Interviewer: What is the target, and where is the site?

Designer: It is NirD, the small subunit of nitrite reductase from Gammaproteobacteria. The site is mostly loops and strands, mixing hydrophobic and charged residues. All structures and binding outcomes here are predictions, with no measurements behind them.

Interviewer: The target sequence is: MKARTRWDAVCSVADLVPDSGIAVWTEDGPVAVFYLPDRLPALFAISHTDPFSGSNVLARGITGDLKGEPVVASPLYKQHFSLRSGQCLEDETVQVKVYPVLLDDDQIRLEIPVAQAAVAA

The starting nanobody is: QVQLVESGGGVVQPGRSLRLSCAASGFTGNAGTMGWYRQAPGKQRELVAYIEYLTGYTRYADSVKGRFTISRDNSKNTMYLQMNSLKPEDTAVYYCARWSLSGEEPDYWGQGTQVTVSS

A model of the two together, with the target as the first chain:
């Protein structure tokens, strides 16, 4: 089985909340999209699921900067995740999934893995 | 095709002001970030200021805070850098640049305009 991806429009730029995350639903599960207008780049997307609790909460986390790294702190257990790599800063064995994100004609798109249907013909 | 064209550079005495302009044309999409870099002789190119189109958020290098002001006129598709209280240390080639919101580095650059501050 080969991994396939597609670029899904998940929200518009008008849905973004400055200095915060929003939750969007995808076929790969819930994703947290962060908009940090005073950074370059300004958009980041990681799994919305906190790997320590299993709860879908990361979009509600507090964003910040630790030594130049954009991070979000989980609202439940306060672990910090890099918005660029998904790496947990407190536990190097833990990483959340990072989704490529782009802006195209006022739409926010995420690169989402999809199951490829078996080819009948 | 996107073009970024700078103007307003020149030679001025310390303490004087200049206003740089960057006219943008040919881009698609309505959101992004525009800004100014500068490169002094023998130094690395450095980010001076940027303005985020959607929110109007601005950020400045510490060396220019309080002296420089970035602004954008969306009706003219033009960005400005007002440079007050110029110092010899501000001497550089100034480049206009643009990022998409998702871009890690600028995807478009202007040709640059020289600013020289000397007595």
């Amino acid at each position: 089985m080969k991994a396939r991806t597609r670029w899904d429009a998940v929200c518009s730029v008008a849905d973004l909340v400055p200095d915060s995350g929003i939750a969007v639903w995808t076929e790969d599960g819930p994703v947290a999209v962060f908009y940090l207008p005073d950074r370059l780049p300004a958009l980041f997307a990681i799994s919305h699921t906190d790997p320590f609790s299993g709860s879908n909460v990361l979009a509600r986390g507090i964003t910040g900067d630790l030594k130049g790294e954009p991070v979000v702190a989980s609202p439940l257990y306060k672990q910090h995740f890099s918005l660029r790599s998904g790496q947990c800063l407190e536990d190097e064995t833990v990483q959340v999934k990072v989704y490529p994100v782009l802006l195209d004609d006022d739409q926010i798109r995420l690169e989402i893995p999809v199951a490829q249907a078996a080819v009948a013909a | 095709q996107v073009q970024l064209v700078e103007s307003g550079g020149g030679v001025v005495q310390p303490g004087r002001s200049l206003r740089l302009s960057c006219a943008a044309s040919g881009f698609t999409g309505n959101a992004g970030t525009m800004g100014w870099y500068r490169q002094a002789p023998g130094k690395q190119r450095e980010l001076v200021a940027y303005i985020e189109y959607l929110t109007g958020y601005t950020r400045y290098a510490d060396s220019v805070k309080g002296r420089f002001t970035i602004s954008r006129d969306n009706s003219k598709n033009t960005m400005y850098l007002q440079m007050n209280s110029l110092k010899p240390e501000d001497t550089a080639v100034y480049y206009c640049a643009r990022w998409s919101l998702s871009g890690e580095e600028p995807d478009y650059w202007g040709q640059g305009t020289q600013v020289t501050v000397s007595s």

Numbering runs sequentially along each chain, without an antibody scheme. Each mutant is compared with the template, the best design so far. What does Leu54Glu do in CDR2?

Designer: The starting design has no reliable pose, so Leu54's contacts are unknown. The mutation is predicted to weaken binding. The mutant cannot be placed either, leaving the cause open.

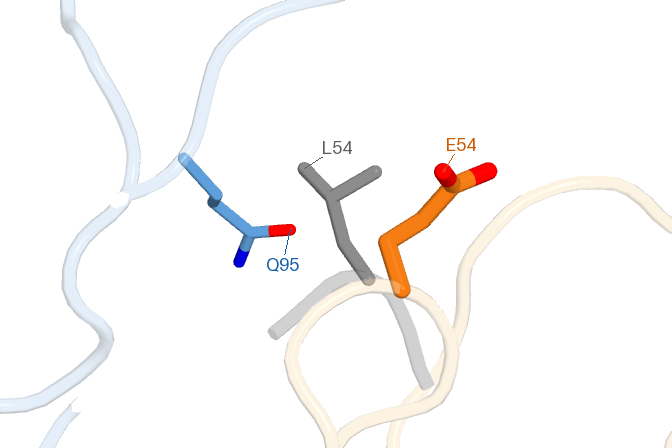
Leu54Glu near target Gln95, with the old binder overlaid on the new pose, the old side chain gray, the new orange and target residues blue. Only one of the repeated predictions is pictured each time, with dashes for its possible hydrogen bonds; only those that persist from model to model count as bonds in the text.

Interviewer: What about Gly29Asn+Thr55Ile, in CDR1 and CDR2?

Designer: The original contacts are again unknown. The pair underperforms in silico, and with the pose still uncertain, neither mutation can be singled out.

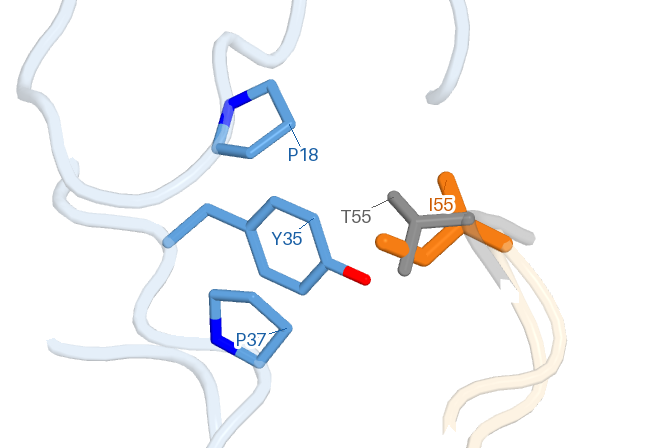
Thr55Ile beside target Pro18, Tyr35 and Pro37.

Interviewer: And Gly29Ser alone?

Designer: From that same unplaced start, it is predicted to improve binding and becomes the template. A credible pose emerges, with Ser29 just grazing target Asp106. So faint a contact explains little; serine may instead steady CDR1, being less flexible than glycine.

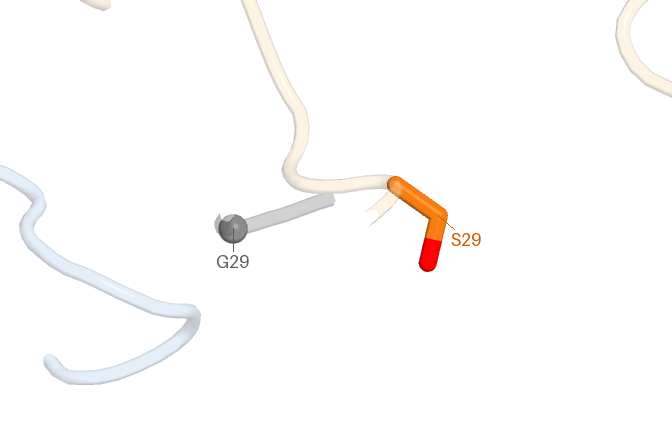
Gly29Ser, with the old binder overlaid on the new pose.

Interviewer: How does Trp99Leu fare in CDR3?

Designer: Trp99 rests against target Leu40. The predicted effect is negative, and the pose becomes uncertain. Leucine's shape may suit this spot less well.

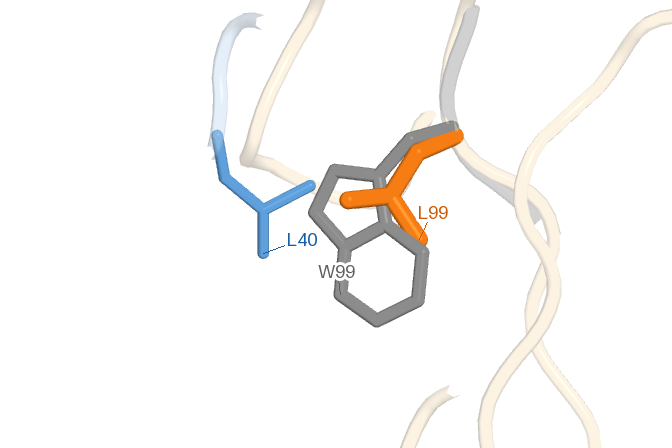
Trp99Leu overlaid on the earlier pose, beside target Leu40.

Interviewer: What happens with Ala31Arg+Tyr57Val?

Designer: Ala31 in CDR1 brushes target Val13, Leu103 and Asp106, while Tyr57 in CDR2 lies against target Pro37 and Asp38. The mutant is far less likely to bind, by the model, and has no dependable pose. Arginine may crowd its neighbors, or valine may lose the ring's packing.

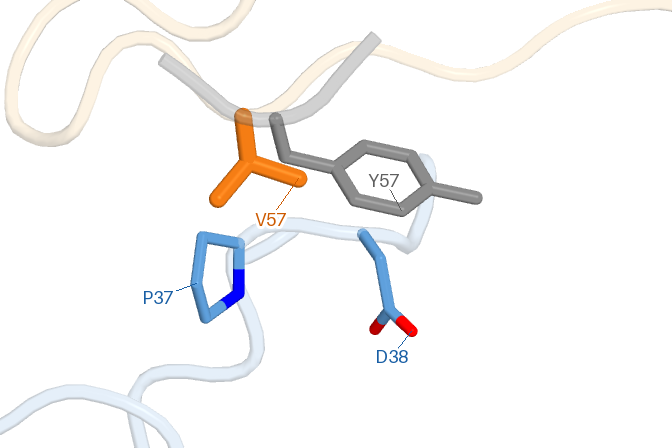
Tyr57Val beside target Pro37 and Asp38.

Interviewer: And Thr55Ser?

Designer: Thr55 contacts target Pro18, Tyr35 and Pro37. Predicted binding is essentially unchanged, so the template stays. Serine keeps only Pro37, suggesting that threonine's extra packing adds little.

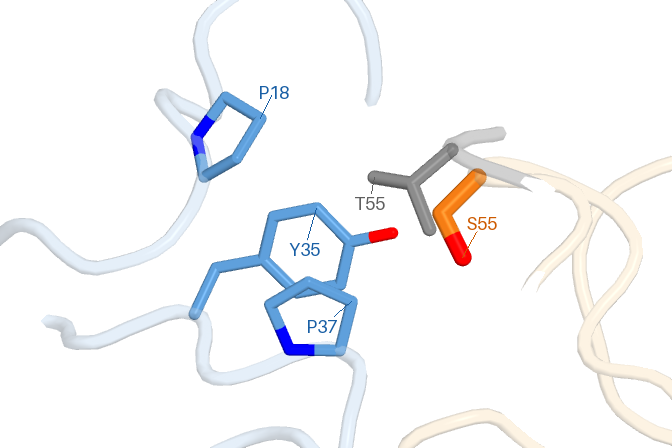
Thr55Ser beside target Pro18, Tyr35 and Pro37.

Interviewer: What about Glu104Tyr in CDR3?

Designer: Glu104 sits against target Pro41. The mutation is predicted to impair binding, leaving no clear pose. The ring may be too bulky, or the lost charge may matter.

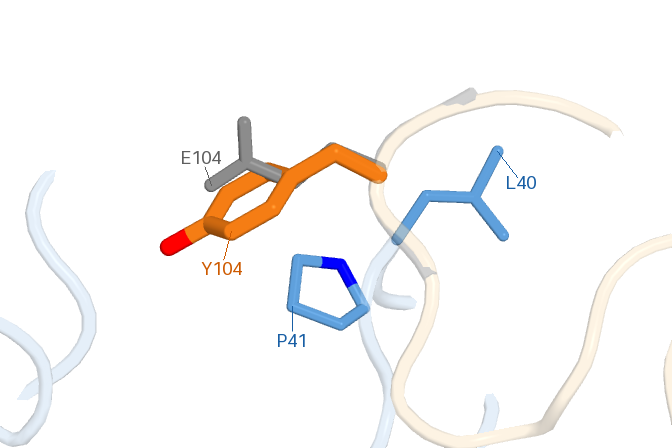
Glu104Tyr beside target Leu40 and Pro41.

Interviewer: And next door, Gly103Lys?

Designer: Gly103 only skims target Leu40 and Pro41. Lysine is predicted to strengthen binding greatly and is carried forward. It skims the same residues, while binder Glu104 gains packing against target Leu40 and binder Thr33 loses it. These shifts don't explain so large a gain.

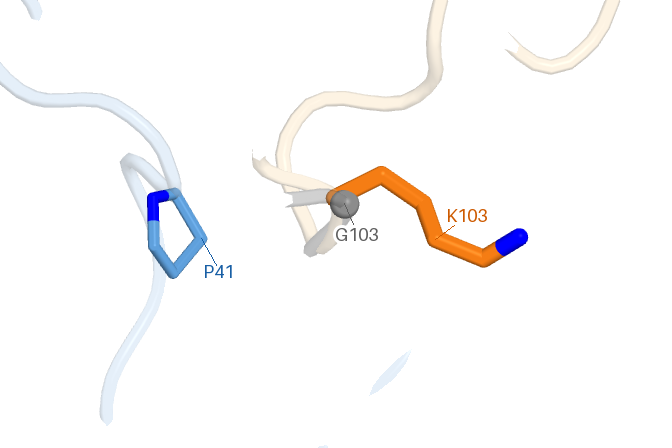
Gly103Lys beside target Pro41.

Interviewer: What does Glu52Val do in CDR2?

Designer: Glu52 hydrogen-bonds to target Tyr35 and lies against both it and Pro37. The predicted effect is strongly negative, with no trustworthy pose. Valine's side chain cannot accept a hydrogen bond, a likely reason.

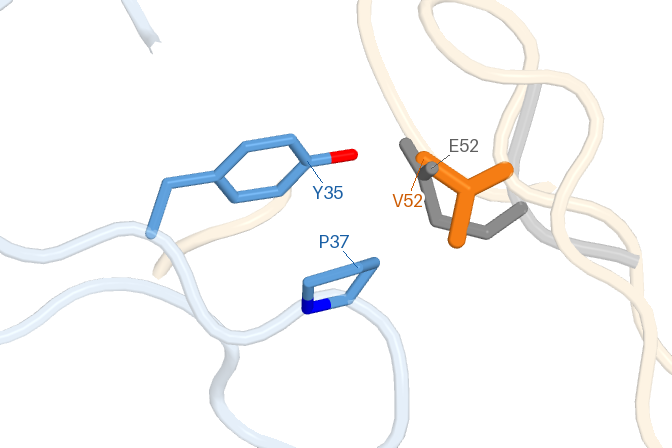
Glu52Val beside target Tyr35 and Pro37.

Interviewer: And Glu52Asp?

Designer: Starting from those same contacts, this mutant outperforms the template in silico and replaces it. Asp52 keeps the bond and the packing. Binder Tyr57 trades target Asp38 for packing and a hydrogen bond with Asp19, and binder Leu101 now meets target Tyr35. The shorter acid may let its neighbors settle better.

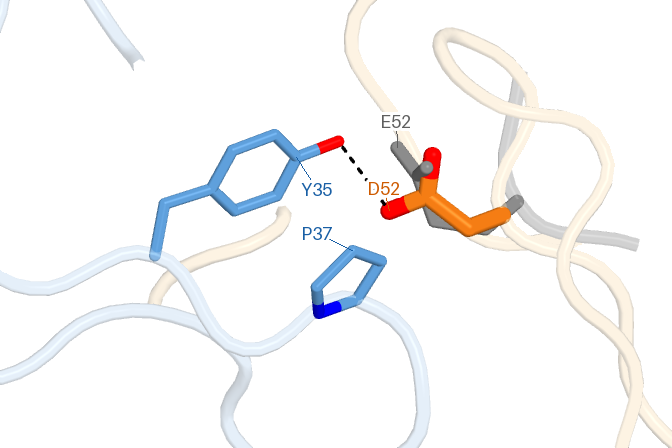
Glu52Asp beside target Tyr35 and Pro37.

Interviewer: How about Ser102Pro in CDR3?

Designer: Binder Ser102 touches target Leu102 and hydrogen-bonds to the backbone of target Leu103. Proline is predicted to weaken binding sharply, and the pose is unresolved. It lacks both a hydroxyl and a backbone NH, and may bend the loop away from that strand.

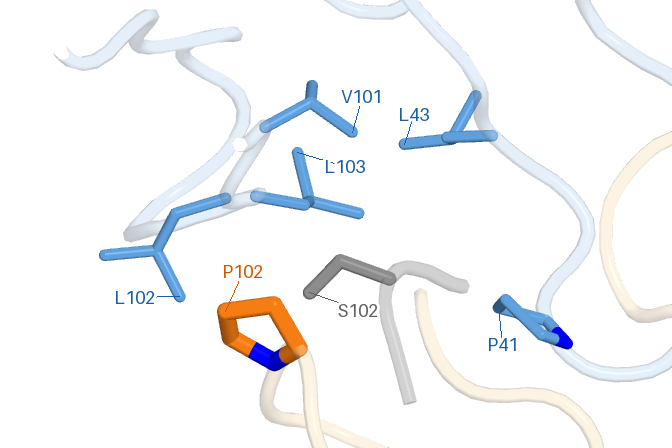
Ser102Pro overlaid on the earlier pose, near target Val101, Leu102 and Leu103.

Interviewer: And Tyr50Asp in CDR2?

Designer: Tyr50 hydrogen-bonds to the backbone of target Asp38 and leans on that residue and Leu40. The mutant underperforms badly in silico and cannot be placed reliably. Aspartate probably lacks the reach, and may repel Asp38.

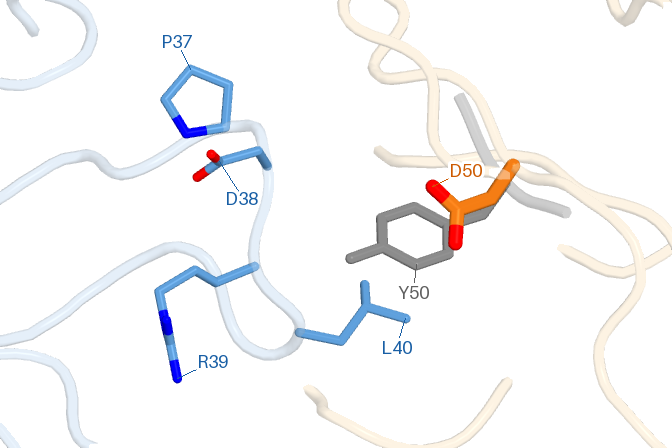
Tyr50Asp beside target Pro37, Asp38, Arg39 and Leu40.

Interviewer: What happens with Leu54Arg?

Designer: In this template, Leu54 rests on target Tyr35. The predicted effect is neutral, so leucine stays. Arginine instead contacts target Val13 and hydrogen-bonds to its backbone. Elsewhere, the binder gains packing along target Asp38 to Leu40, while its Asp52 loses packing against Tyr35. These changes may offset each other.

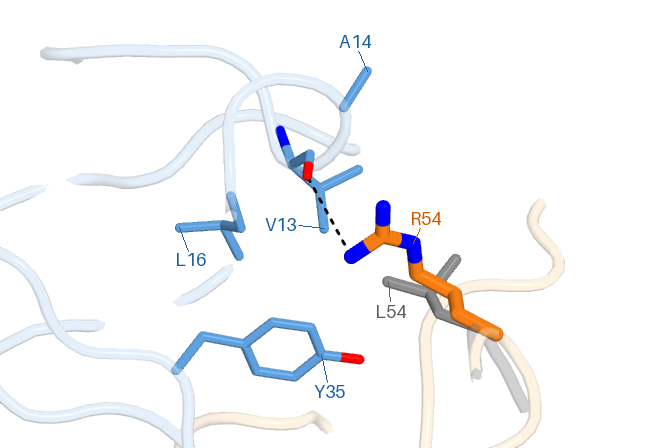
Leu54Arg near target Val13, Ala14, Leu16 and Tyr35.

Interviewer: And Tyr50Leu+Ser102Ile?

Designer: Tyr50 and Ser102 bond to the target backbone at Asp38 and Leu103, respectively, and pack nearby. The pair is predicted to impair binding severely, with no convincing pose. Losing both hydroxyls is a plausible cause, though the two effects cannot be separated.

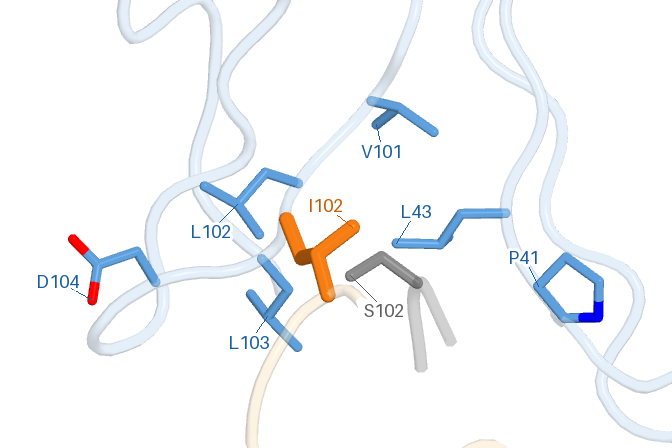
Ser102Ile overlaid on the earlier pose, near target Leu43, Leu102 and Leu103.

Interviewer: What about Trp99Ile+Leu101Tyr in CDR3?

Designer: Trp99 contacts target Leu40. Binder Leu101 nestles among target Tyr35, Ala42, Leu43 and Leu103, pairing backbone to backbone with Ala42 and Leu43. The mutant is more likely to bind, by the model, and becomes the template.

Ile99 still reaches Leu40, and Tyr101 keeps leucine's contacts while adding a hydrogen bond to Tyr35. Binder Ser29 and Thr33 gain packing against target Asp105 and Leu40, respectively, while binder Asp52 and Glu104 lose some. Tyrosine may suit a hydrophobic patch that also offers a hydroxyl, but neither mutation is isolated.

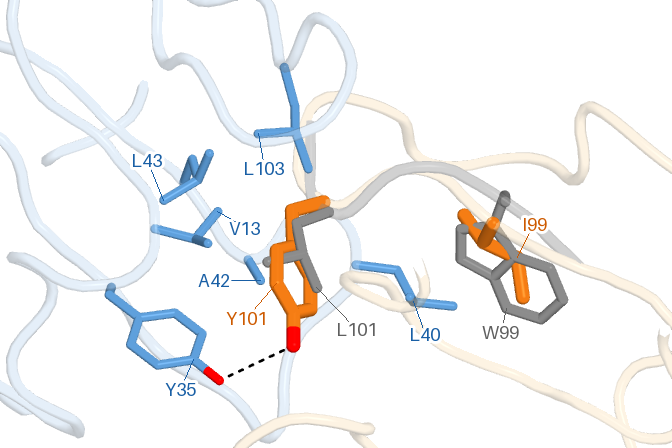
Trp99Ile+Leu101Tyr among target Tyr35, Leu40, Ala42, Leu43 and Leu103.

Interviewer: And Ser29Thr+Thr55Val?

Designer: Ser29 now touches target Asp105 and hydrogen-bonds to Asp106, while Thr55 contacts target Pro18, Tyr35 and Pro37. The mutant performs about the same in silico and is not kept. Thr29 retains only the hydrogen bond, and Val55 the two prolines. Binder Thr28 loses its bond to Asp105, and binder Leu54 replaces Ala31 against target Val13. The surviving contacts may be enough.

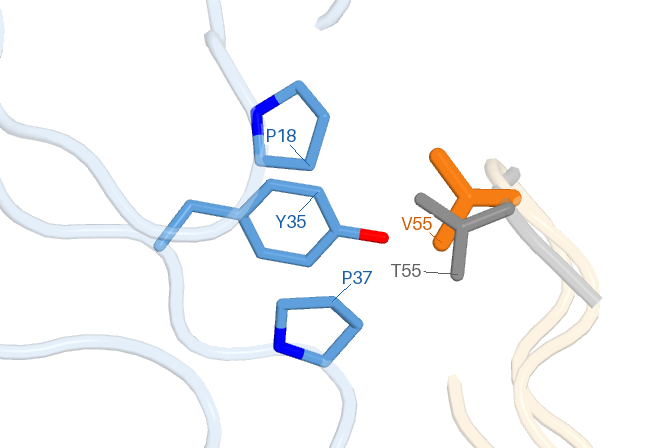
Thr55Val beside target Pro18, Tyr35 and Pro37.

Interviewer: Which design ranks highest overall?

Designer: The one carrying Gly29Ser+Glu52Asp+Trp99Ile+Leu101Tyr+Gly103Lys, which is predicted to bind far better than the start and has a confidently modelled interface.

Its sequence is: QVQLVESGGGVVQPGRSLRLSCAASGFTSNAGTMGWYRQAPGKQRELVAYIDYLTGYTRYADSVKGRFTISRDNSKNTMYLQMNSLKPEDTAVYYCARISYSKEEPDYWGQGTQVTVSS

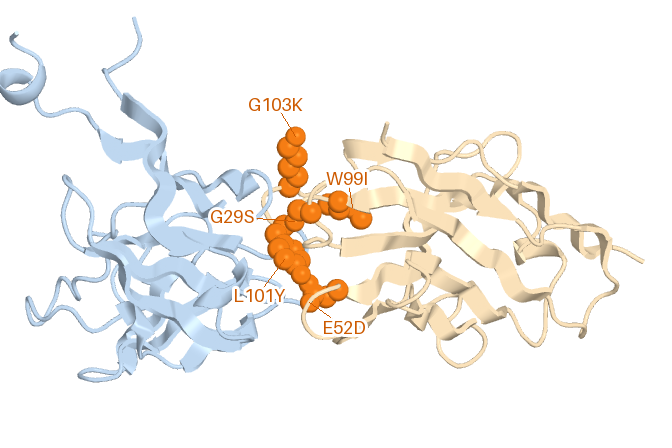
The final complex, with the target pale blue, the binder pale orange and side chains that differ from the start as orange spheres.

Interviewer: So what does this target want from a binder?

Designer: The predictions favor gripping target Tyr35 and the stretch from Pro37 to Leu43 with CDR2 and CDR3. In CDR2, that means a short acid at 52 bonding to Tyr35, and tyrosines at 50 and 57 reaching the target's Asp38 backbone and Asp19.

In CDR3, they favor isoleucine at 99 together with tyrosine at 101, serine at 102, lysine over glycine at 103, and glutamate at 104, which forms a salt bridge with target Arg84 in the final model. In CDR1, a small hydroxyl side chain at 29 suits target Asp106.

Binder positions 54 and 55 tolerate some variation, though glutamate at 54 is disfavored. The predictions also argue against leucine at 99 and tyrosine at 104, and strongly against aspartate at 50, valine at 52, proline at 102, and the pairs Ala31Arg+Tyr57Val and Tyr50Leu+Ser102Ile.